Biochemist: The target is a Cupin type-2 domain-containing protein from Dikarya.

Target sequence: MSSKQVHVVKSTSIQASSSGQTDGMTRMPAITNLASICSSIMLASPHSASAVHHHGAQDTIVYAVRGQGAVVSEGGKKRQELKQGDFALIPAYQEHQEVNDGDEEVEWVIVRSGGEPEVVNLEGWGKS

Starting minibinder: VTVSYLENLIRRLARRLAALKRAGKGKSKEGKAVSAALAKASAEAFQLRRRLEEAGRDADKNQ

Structure prediction before any mutation:
Amino acid sequence: MSSKQVHVVKSTSIQASSSGQTDGMTRMPAITNLASICSSIMLASPHSASAVHHHGAQDTIVYAVRGQGAVVSEGGKKRQELKQGDFALIPAYQEHQEVNDGDEEVEWVIVRSGGEPEVVNLEGWGKS
Amino acid sequence: VTVSYLENLIRRLARRLAALKRAGKGKSKEGKAVSAALAKASAEAFQLRRRLEEAGRDADKNQ
Repeated sequence: MSSKQVHVVKSTSIQASSSGQTDGMTRMPAITNLASICSSIMLASPHSASAVHHHGAQDTIVYAVRGQGAVVSEGGKKRQELKQGDFALIPAYQEHQEVNDGDEEVEWVIVRSGGEPEVVNLEGWGKS
Repeated sequence: VTVSYLENLIRRLARRLAALKRAGKGKSKEGKAVSAALAKASAEAFQLRRRLEEAGRDADKNQ
């Protein structure tokens, strides 16, 4: 396999992971185990919130495709909304929660450093 | 099956999951079953949207 090939993943081939689908969040890997970064689609159902978690040493970029979701951080005290077209950076080790309080599904593109996503779910804020 | 049908199913399942979580039953057998059904419906809606867009482009080529 040439390391210089461009790889395209067609959206019709993107499927939900067989595990880890909880809290109304559907995570659909797009590019994993191919490079020093990875990407996925996350669909957040209406009225959903993820567990409090972080991604270890991985930085995460979020691009909001549609809907109006939010990232909650800083022990639950800071809420930052993402409208269509917005970006967010979630730094390594930053505890956060993805939230959709609305009546419409939220769709985000997720890009993480590292070839494969890492998720460290916590019992609560600050509980490592 | 239409995208609208799936979107309405997603809303109903999401409301049920939220109610189960408020009752402390989000990790129960029922909570897990609703979570799985919700993820399946969400992924199906995503894929159906993409397939319908692709079919529209293919139909345009064949006209």

All structures and binding outcomes here are computed predictions, not measurements.

How does a binder mutant with p.Ala14Ile, p.Arg49Trp and p.Arg50Tyr fare?

Structural biologist: These changes are expected to hurt badly. Originally, binder Ala14 rests on target Pro46, while Arg49 and Arg50 form salt bridges with target Glu105 and Glu107, respectively. Aromatic rings cannot replace that charge pairing, but the mutant has no reliable pose and the blame cannot be divided.

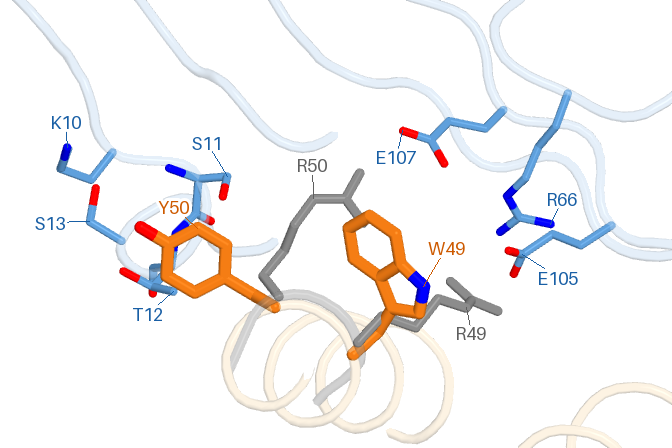
Changes p.Arg49Trp and p.Arg50Tyr overlaid on the earlier pose near target Arg66, Glu105 and Glu107, with old side chains gray, new ones orange and target residues blue. These views use one predicted model apiece and draw its polar contacts as dashes; some don't hold up in repeat predictions, and the text doesn't count them.

Biochemist: What about p.Arg49Tyr alone?

Structural biologist: It is also expected to hurt greatly, leaving the binder's placement uncertain. Binder Arg49 lies near the like-charged target Arg66, but its attraction to target Glu105 may outweigh that repulsion, or a ring may fit poorly.

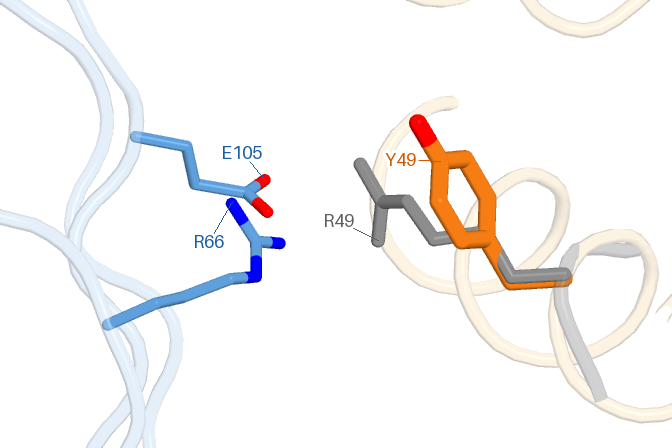
Change p.Arg49Tyr overlaid on the earlier pose beside target Arg66 and Glu105.

Biochemist: And p.Ala14Gln with p.Leu17Arg, in the first helix?

Structural biologist: The pair is expected to hurt. Binder Gln14 still meets target Pro46. Where leucine simply lay against target Asp23, Arg17 adds a salt bridge, plus hydrogen bonds to target Ser48 and the Pro46 backbone. However, binder Arg11 loses its bond to the target Asp103 backbone, possibly outweighing those gains.

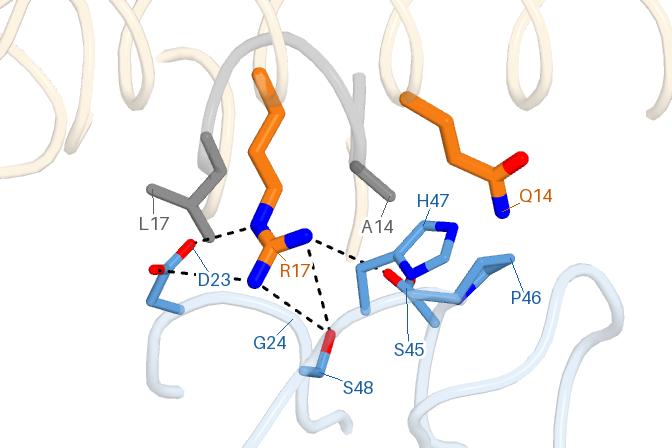
Changes p.Leu17Arg and p.Ala14Gln with target Asp23, Pro46 and Ser48.

Biochemist: What does p.Arg50Asn do in the second helix?

Structural biologist: It should make little difference, so the start remains the running best. Asparagine keeps contact with target Ser11 but gives up Thr12 and Glu107, while binder Ser42 gains a hydrogen bond to target Glu105. The salt bridge at binder position 50 therefore seems dispensable.

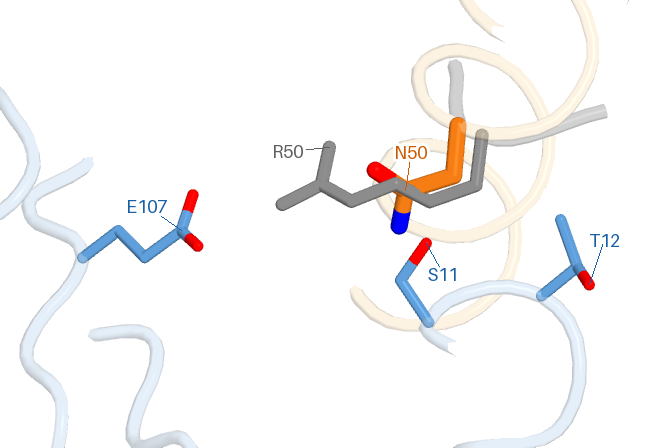
Change p.Arg50Asn with target Ser11, Thr12 and Glu107.

Biochemist: How about p.Arg50Asp, p.Arg51Trp and p.Glu54Phe?

Structural biologist: They are expected to hurt severely, and no dependable pose emerges. Aspartate may repel target Glu107, and the rings may crowd target Thr12, which binder Arg51 contacts and Glu54 grazes in the running best.

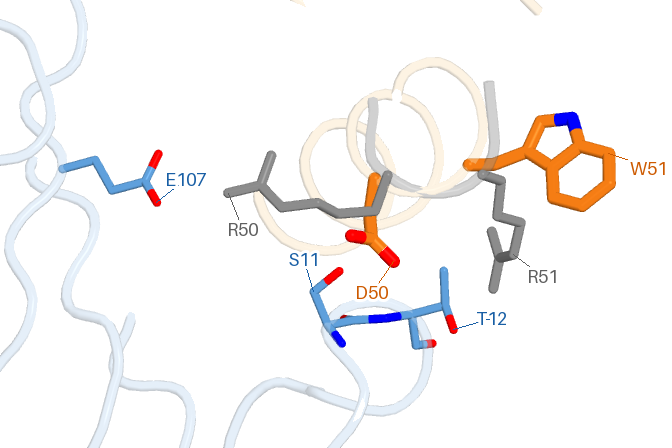
Changes p.Arg50Asp and p.Arg51Trp overlaid on the earlier pose near target Ser11, Thr12 and Glu107.

Biochemist: And p.Leu38Tyr?

Structural biologist: That alone is expected to hurt a great deal. Binder Leu38 sits against target Ser45, perhaps with no room for a longer, rigid side chain. The mutant's pose is too uncertain to confirm this.

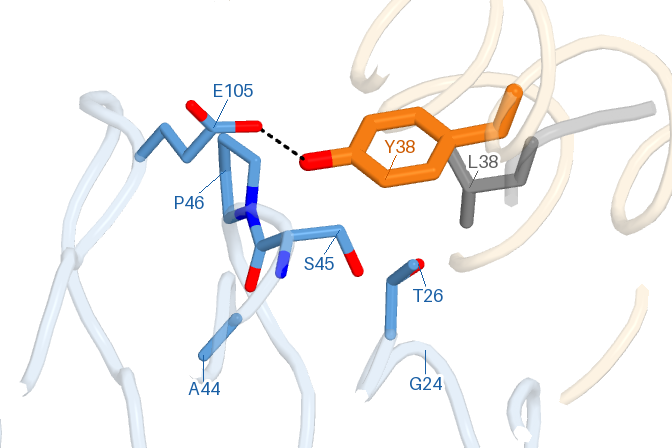
Change p.Leu38Tyr near target Gly24, Ser45 and Pro46.

Biochemist: What comes of p.Ser35Gln with p.Ala45Lys?

Structural biologist: Together they are expected to help, and this mutant becomes the running best. Binder Ser35 only brushes a target loop, whereas the longer glutamine lies against its Gln21 and Thr22 and hydrogen-bonds to its backbone at Asp23 and Gly24. Binder Lys45, replacing an alanine without a steady partner, takes over from Arg49 in pairing with target Glu105. Either change could supply the benefit.

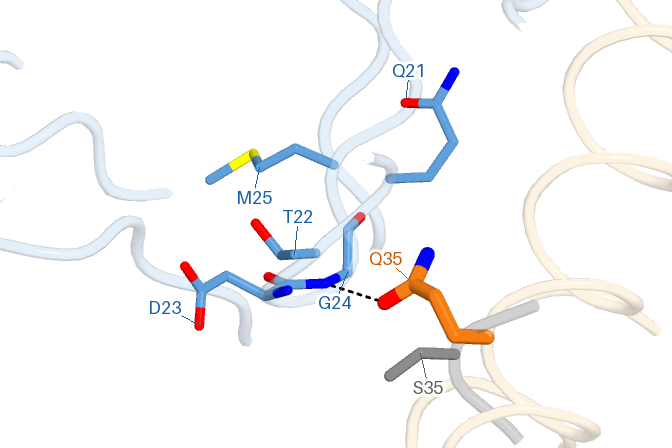
Change p.Ser35Gln beside target Gln21, Thr22, Asp23 and Gly24.

Biochemist: And p.Ala39Val on that background?

Structural biologist: It is expected to help too, and is carried forward. Like alanine, valine contacts target Gln21, and binder Gln35 now also bonds to the target Met25 backbone. The extra bulk may seat that loop more snugly.

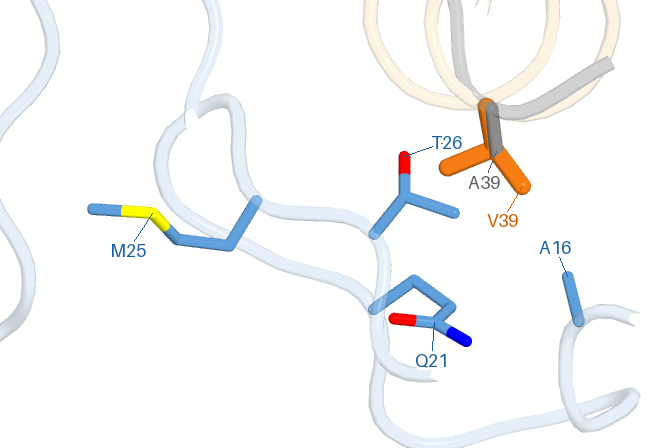
Change p.Ala39Val with target Ala16, Gln21, Met25 and Thr26.

Biochemist: What about p.Ile10Leu and p.Arg51Asn?

Structural biologist: These are expected to hurt considerably. The pose shifts, with binder residue 10 moving from target Pro46 to Glu105 and binder Arg11 losing target Asp103 and Glu104. Binder residue 51 skims target Thr12 either way, so altered branching at position 10 is the likelier, though unproven, cause.

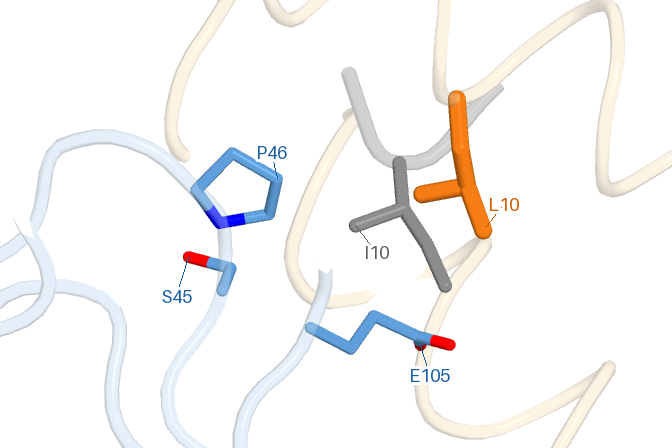
Change p.Ile10Leu with target Ser45, Pro46 and Glu105.

Biochemist: How do p.Ala14Val, p.Gln35Lys and p.Val39Asn fare?

Structural biologist: The combination is expected to hurt sharply. Binder Lys35 pairs with target Asp23 but loses glutamine's backbone hydrogen bonds, suggesting that this loop prefers an amide. Binder residue 39 trades target Gln21 for Thr26, and Val14 hardly meets target Pro46.

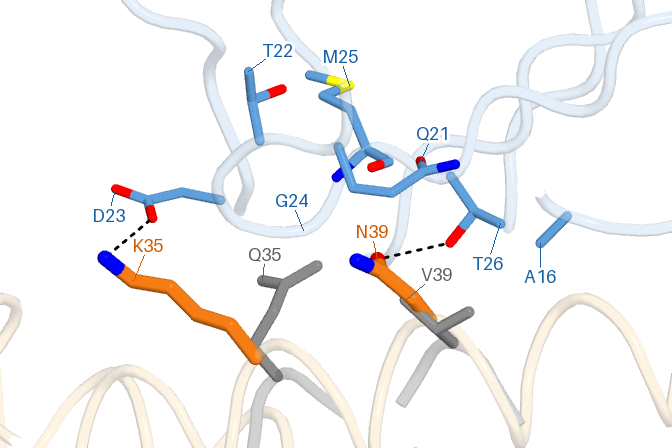
Changes p.Gln35Lys and p.Val39Asn near target Gln21, Asp23 and Thr26.

Biochemist: And p.Glu7Arg, p.Ala14Gly and p.Arg57Leu?

Structural biologist: This set is expected to help, and all three join the running best. Replacing binder Glu7 removes a negative charge near target Glu104, though arginine scarcely reaches that residue. Gly14 only grazes target Pro46 and may let the helix settle, since binder Ile10 gains contact with target Glu105 and binder Arg11 gains a salt bridge to target Asp103. Binder loop residue 57 has no steady partner before or after. No change can be credited separately.

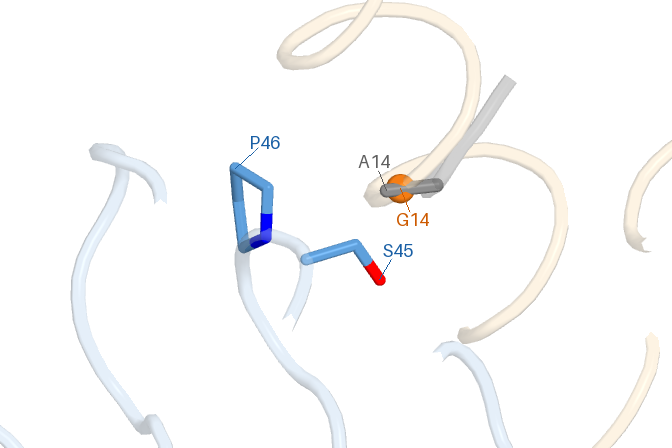
Change p.Ala14Gly opposite target Ser45 and Pro46.

Biochemist: What does p.Phe46Ile do?

Structural biologist: It is expected to hurt. Binder Phe46 covers a largely hydrophobic patch of target Ile14, Met28, Ile41 and Glu107. Isoleucine picks up target Leu43 but loses Ile14, probably because it lacks the ring's reach.

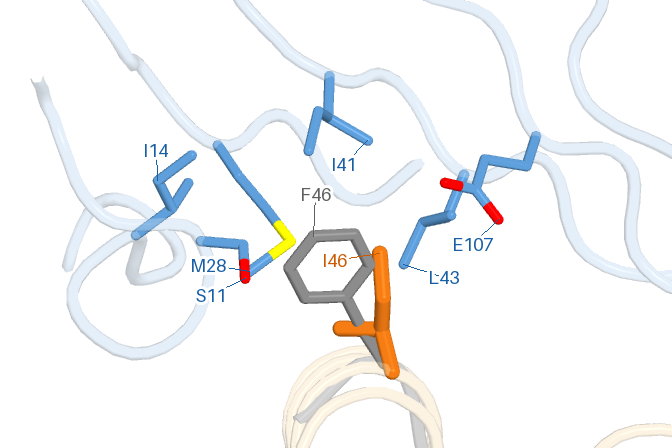
Change p.Phe46Ile among target Ile14, Met28, Ile41 and Leu43.

Biochemist: And p.Arg15Glu with p.Ser42Lys?

Structural biologist: They are expected to hurt heavily. Binder Arg15 lies against target His47 and pairs with Asp103; glutamate does neither. The small binder Ser42 fits against target Thr26 and Leu43 and bonds to Glu105, whereas lysine bonds to target Ser45 instead. Both charge reversal and crowding are plausible causes.

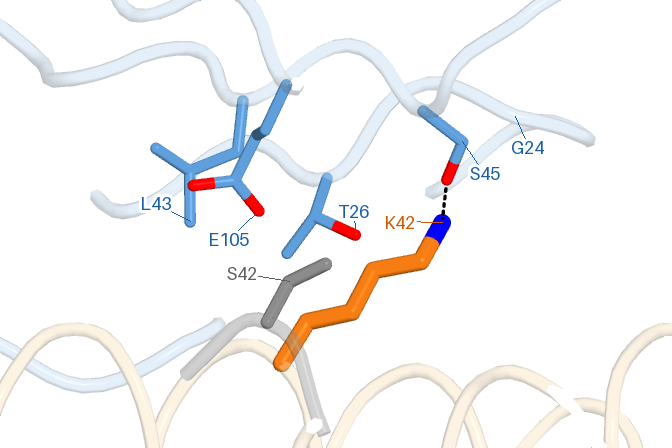
Change p.Ser42Lys with target Thr26, Leu43, Ser45 and Glu105.

Biochemist: What about p.Phe46Lys, p.Arg49Gln and p.Glu54Asp?

Structural biologist: Those are expected to hurt badly. The pose shifts, and binder Lys46 pairs with target Glu105 near the like-charged Arg66, abandoning the hydrophobic patch, where a charge is presumably costly to bury. Binder Gln49 loses target Arg66, and Asp54 loses a faint contact with target Ser11 and Thr12.

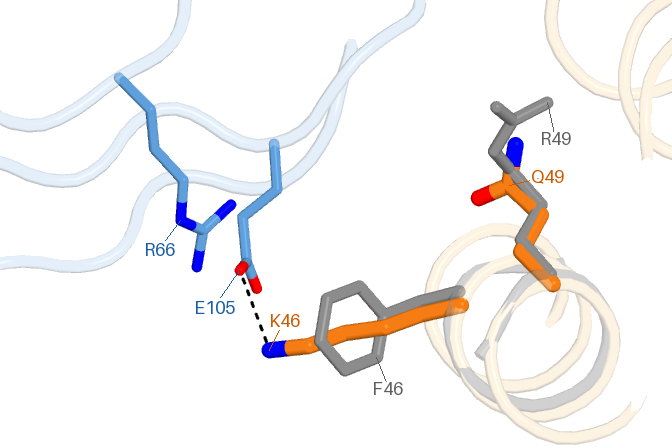
Changes p.Phe46Lys and p.Arg49Gln near target Arg66 and Glu105, with the old binder overlaid on the new pose.

Biochemist: And p.Arg7Asn, p.Arg11Asp and p.Phe46Val?

Structural biologist: Again, they are expected to hurt greatly. Binder Asp11 bonds to target His47 but forfeits arginine's salt bridges to Asp103 and Glu104, and binder Asn7 has no lasting contact. Val46 reaches only target Leu43. Lost charge pairing and thinner packing probably both contribute.

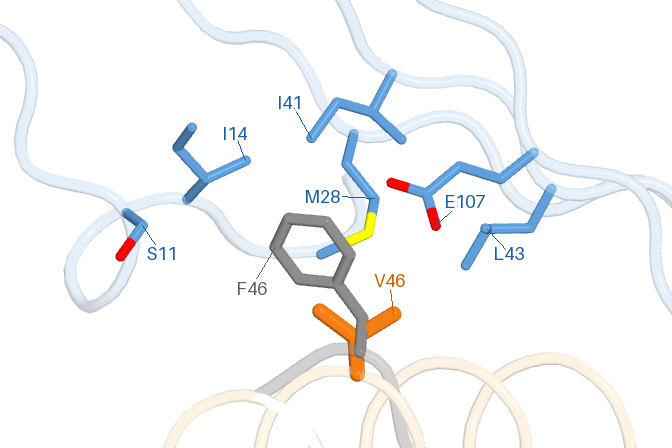
Change p.Phe46Val with target Ile14, Met28, Ile41 and Leu43.

Biochemist: How about p.Gly14Pro, p.Arg15Ile and p.Leu17Ile?

Structural biologist: This trio is expected to hurt severely. Neither isoleucine holds a steady contact, and binder positions 11 and 15 both lose their salt bridges to target Asp103. Proline still skims target Ser45 and Pro46, but may distort the binder's helix.

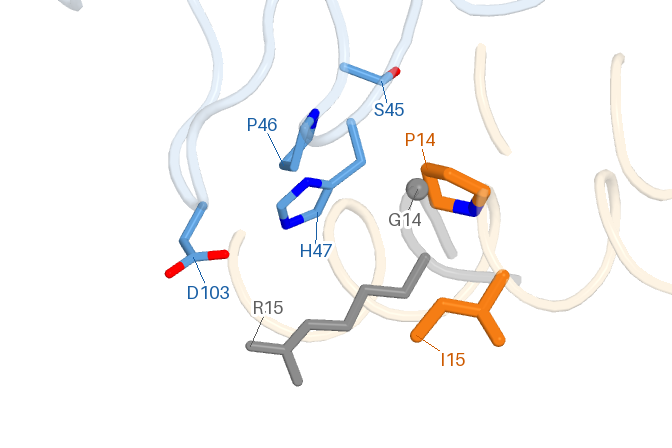
Changes p.Gly14Pro and p.Arg15Ile near target Pro46, His47 and Asp103.

Biochemist: And p.Arg7Lys, p.Ala18Lys and p.Phe46Arg?

Structural biologist: They are expected to hurt a great deal. The binder adopts a different pose, with Arg46 pairing with target Glu105 instead of covering the hydrophobic patch, much as lysine does there. Binder positions 7 and 18 lose their light contacts with target Glu104 and His47.

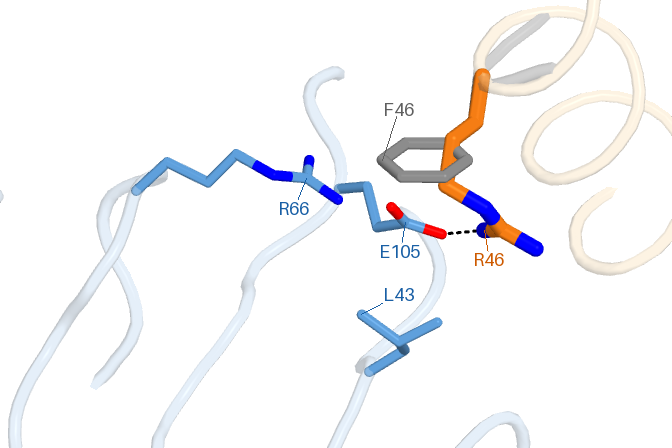
Change p.Phe46Arg near target Leu43, Arg66 and Glu105, with the old binder overlaid on the new pose.

Biochemist: Which design is best overall?

Structural biologist: The mutant carrying p.Glu7Arg, p.Ala14Gly, p.Ser35Gln, p.Ala39Val, p.Ala45Lys and p.Arg57Leu. It is predicted to be far better than the start, with a confidently modelled interface.

Its sequence: VTVSYLRNLIRRLGRRLAALKRAGKGKSKEGKAVQAALVKASAEKFQLRRRLEEAGLDADKNQ

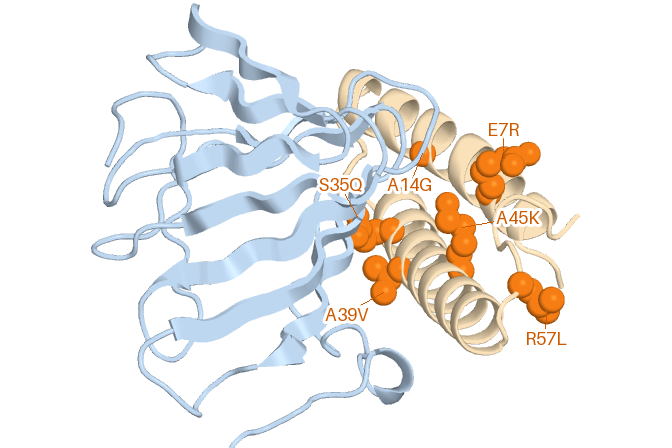
The final complex, with the target pale blue, the binder pale orange and side chains differing from the start as orange spheres.

Biochemist: What does this target want from a binder?

Structural biologist: On the binder's second helix, the predictions favor Phe46 against target Ile14, Met28 and Ile41, Leu38 against target Ser45, and Val39 against target Gln21. Single changes support each. Combined changes also point to an amide at binder position 35 for the backbone around target Asp23, with a small polar Ser42 and a positive Lys45 for target Glu105.

On the first helix, again from combined changes, they favor Arg11 and Arg15 facing the target's acidic Asp103 and Glu104 loop, Ile10 against target Pro46, a tiny residue at 14 and no negative charge at 7.

They disfavor smaller or charged replacements for binder Phe46, aromatic rings at 38 or 49 and, less certainly, acidic residues at 11, 15 or 50 and proline within the helix.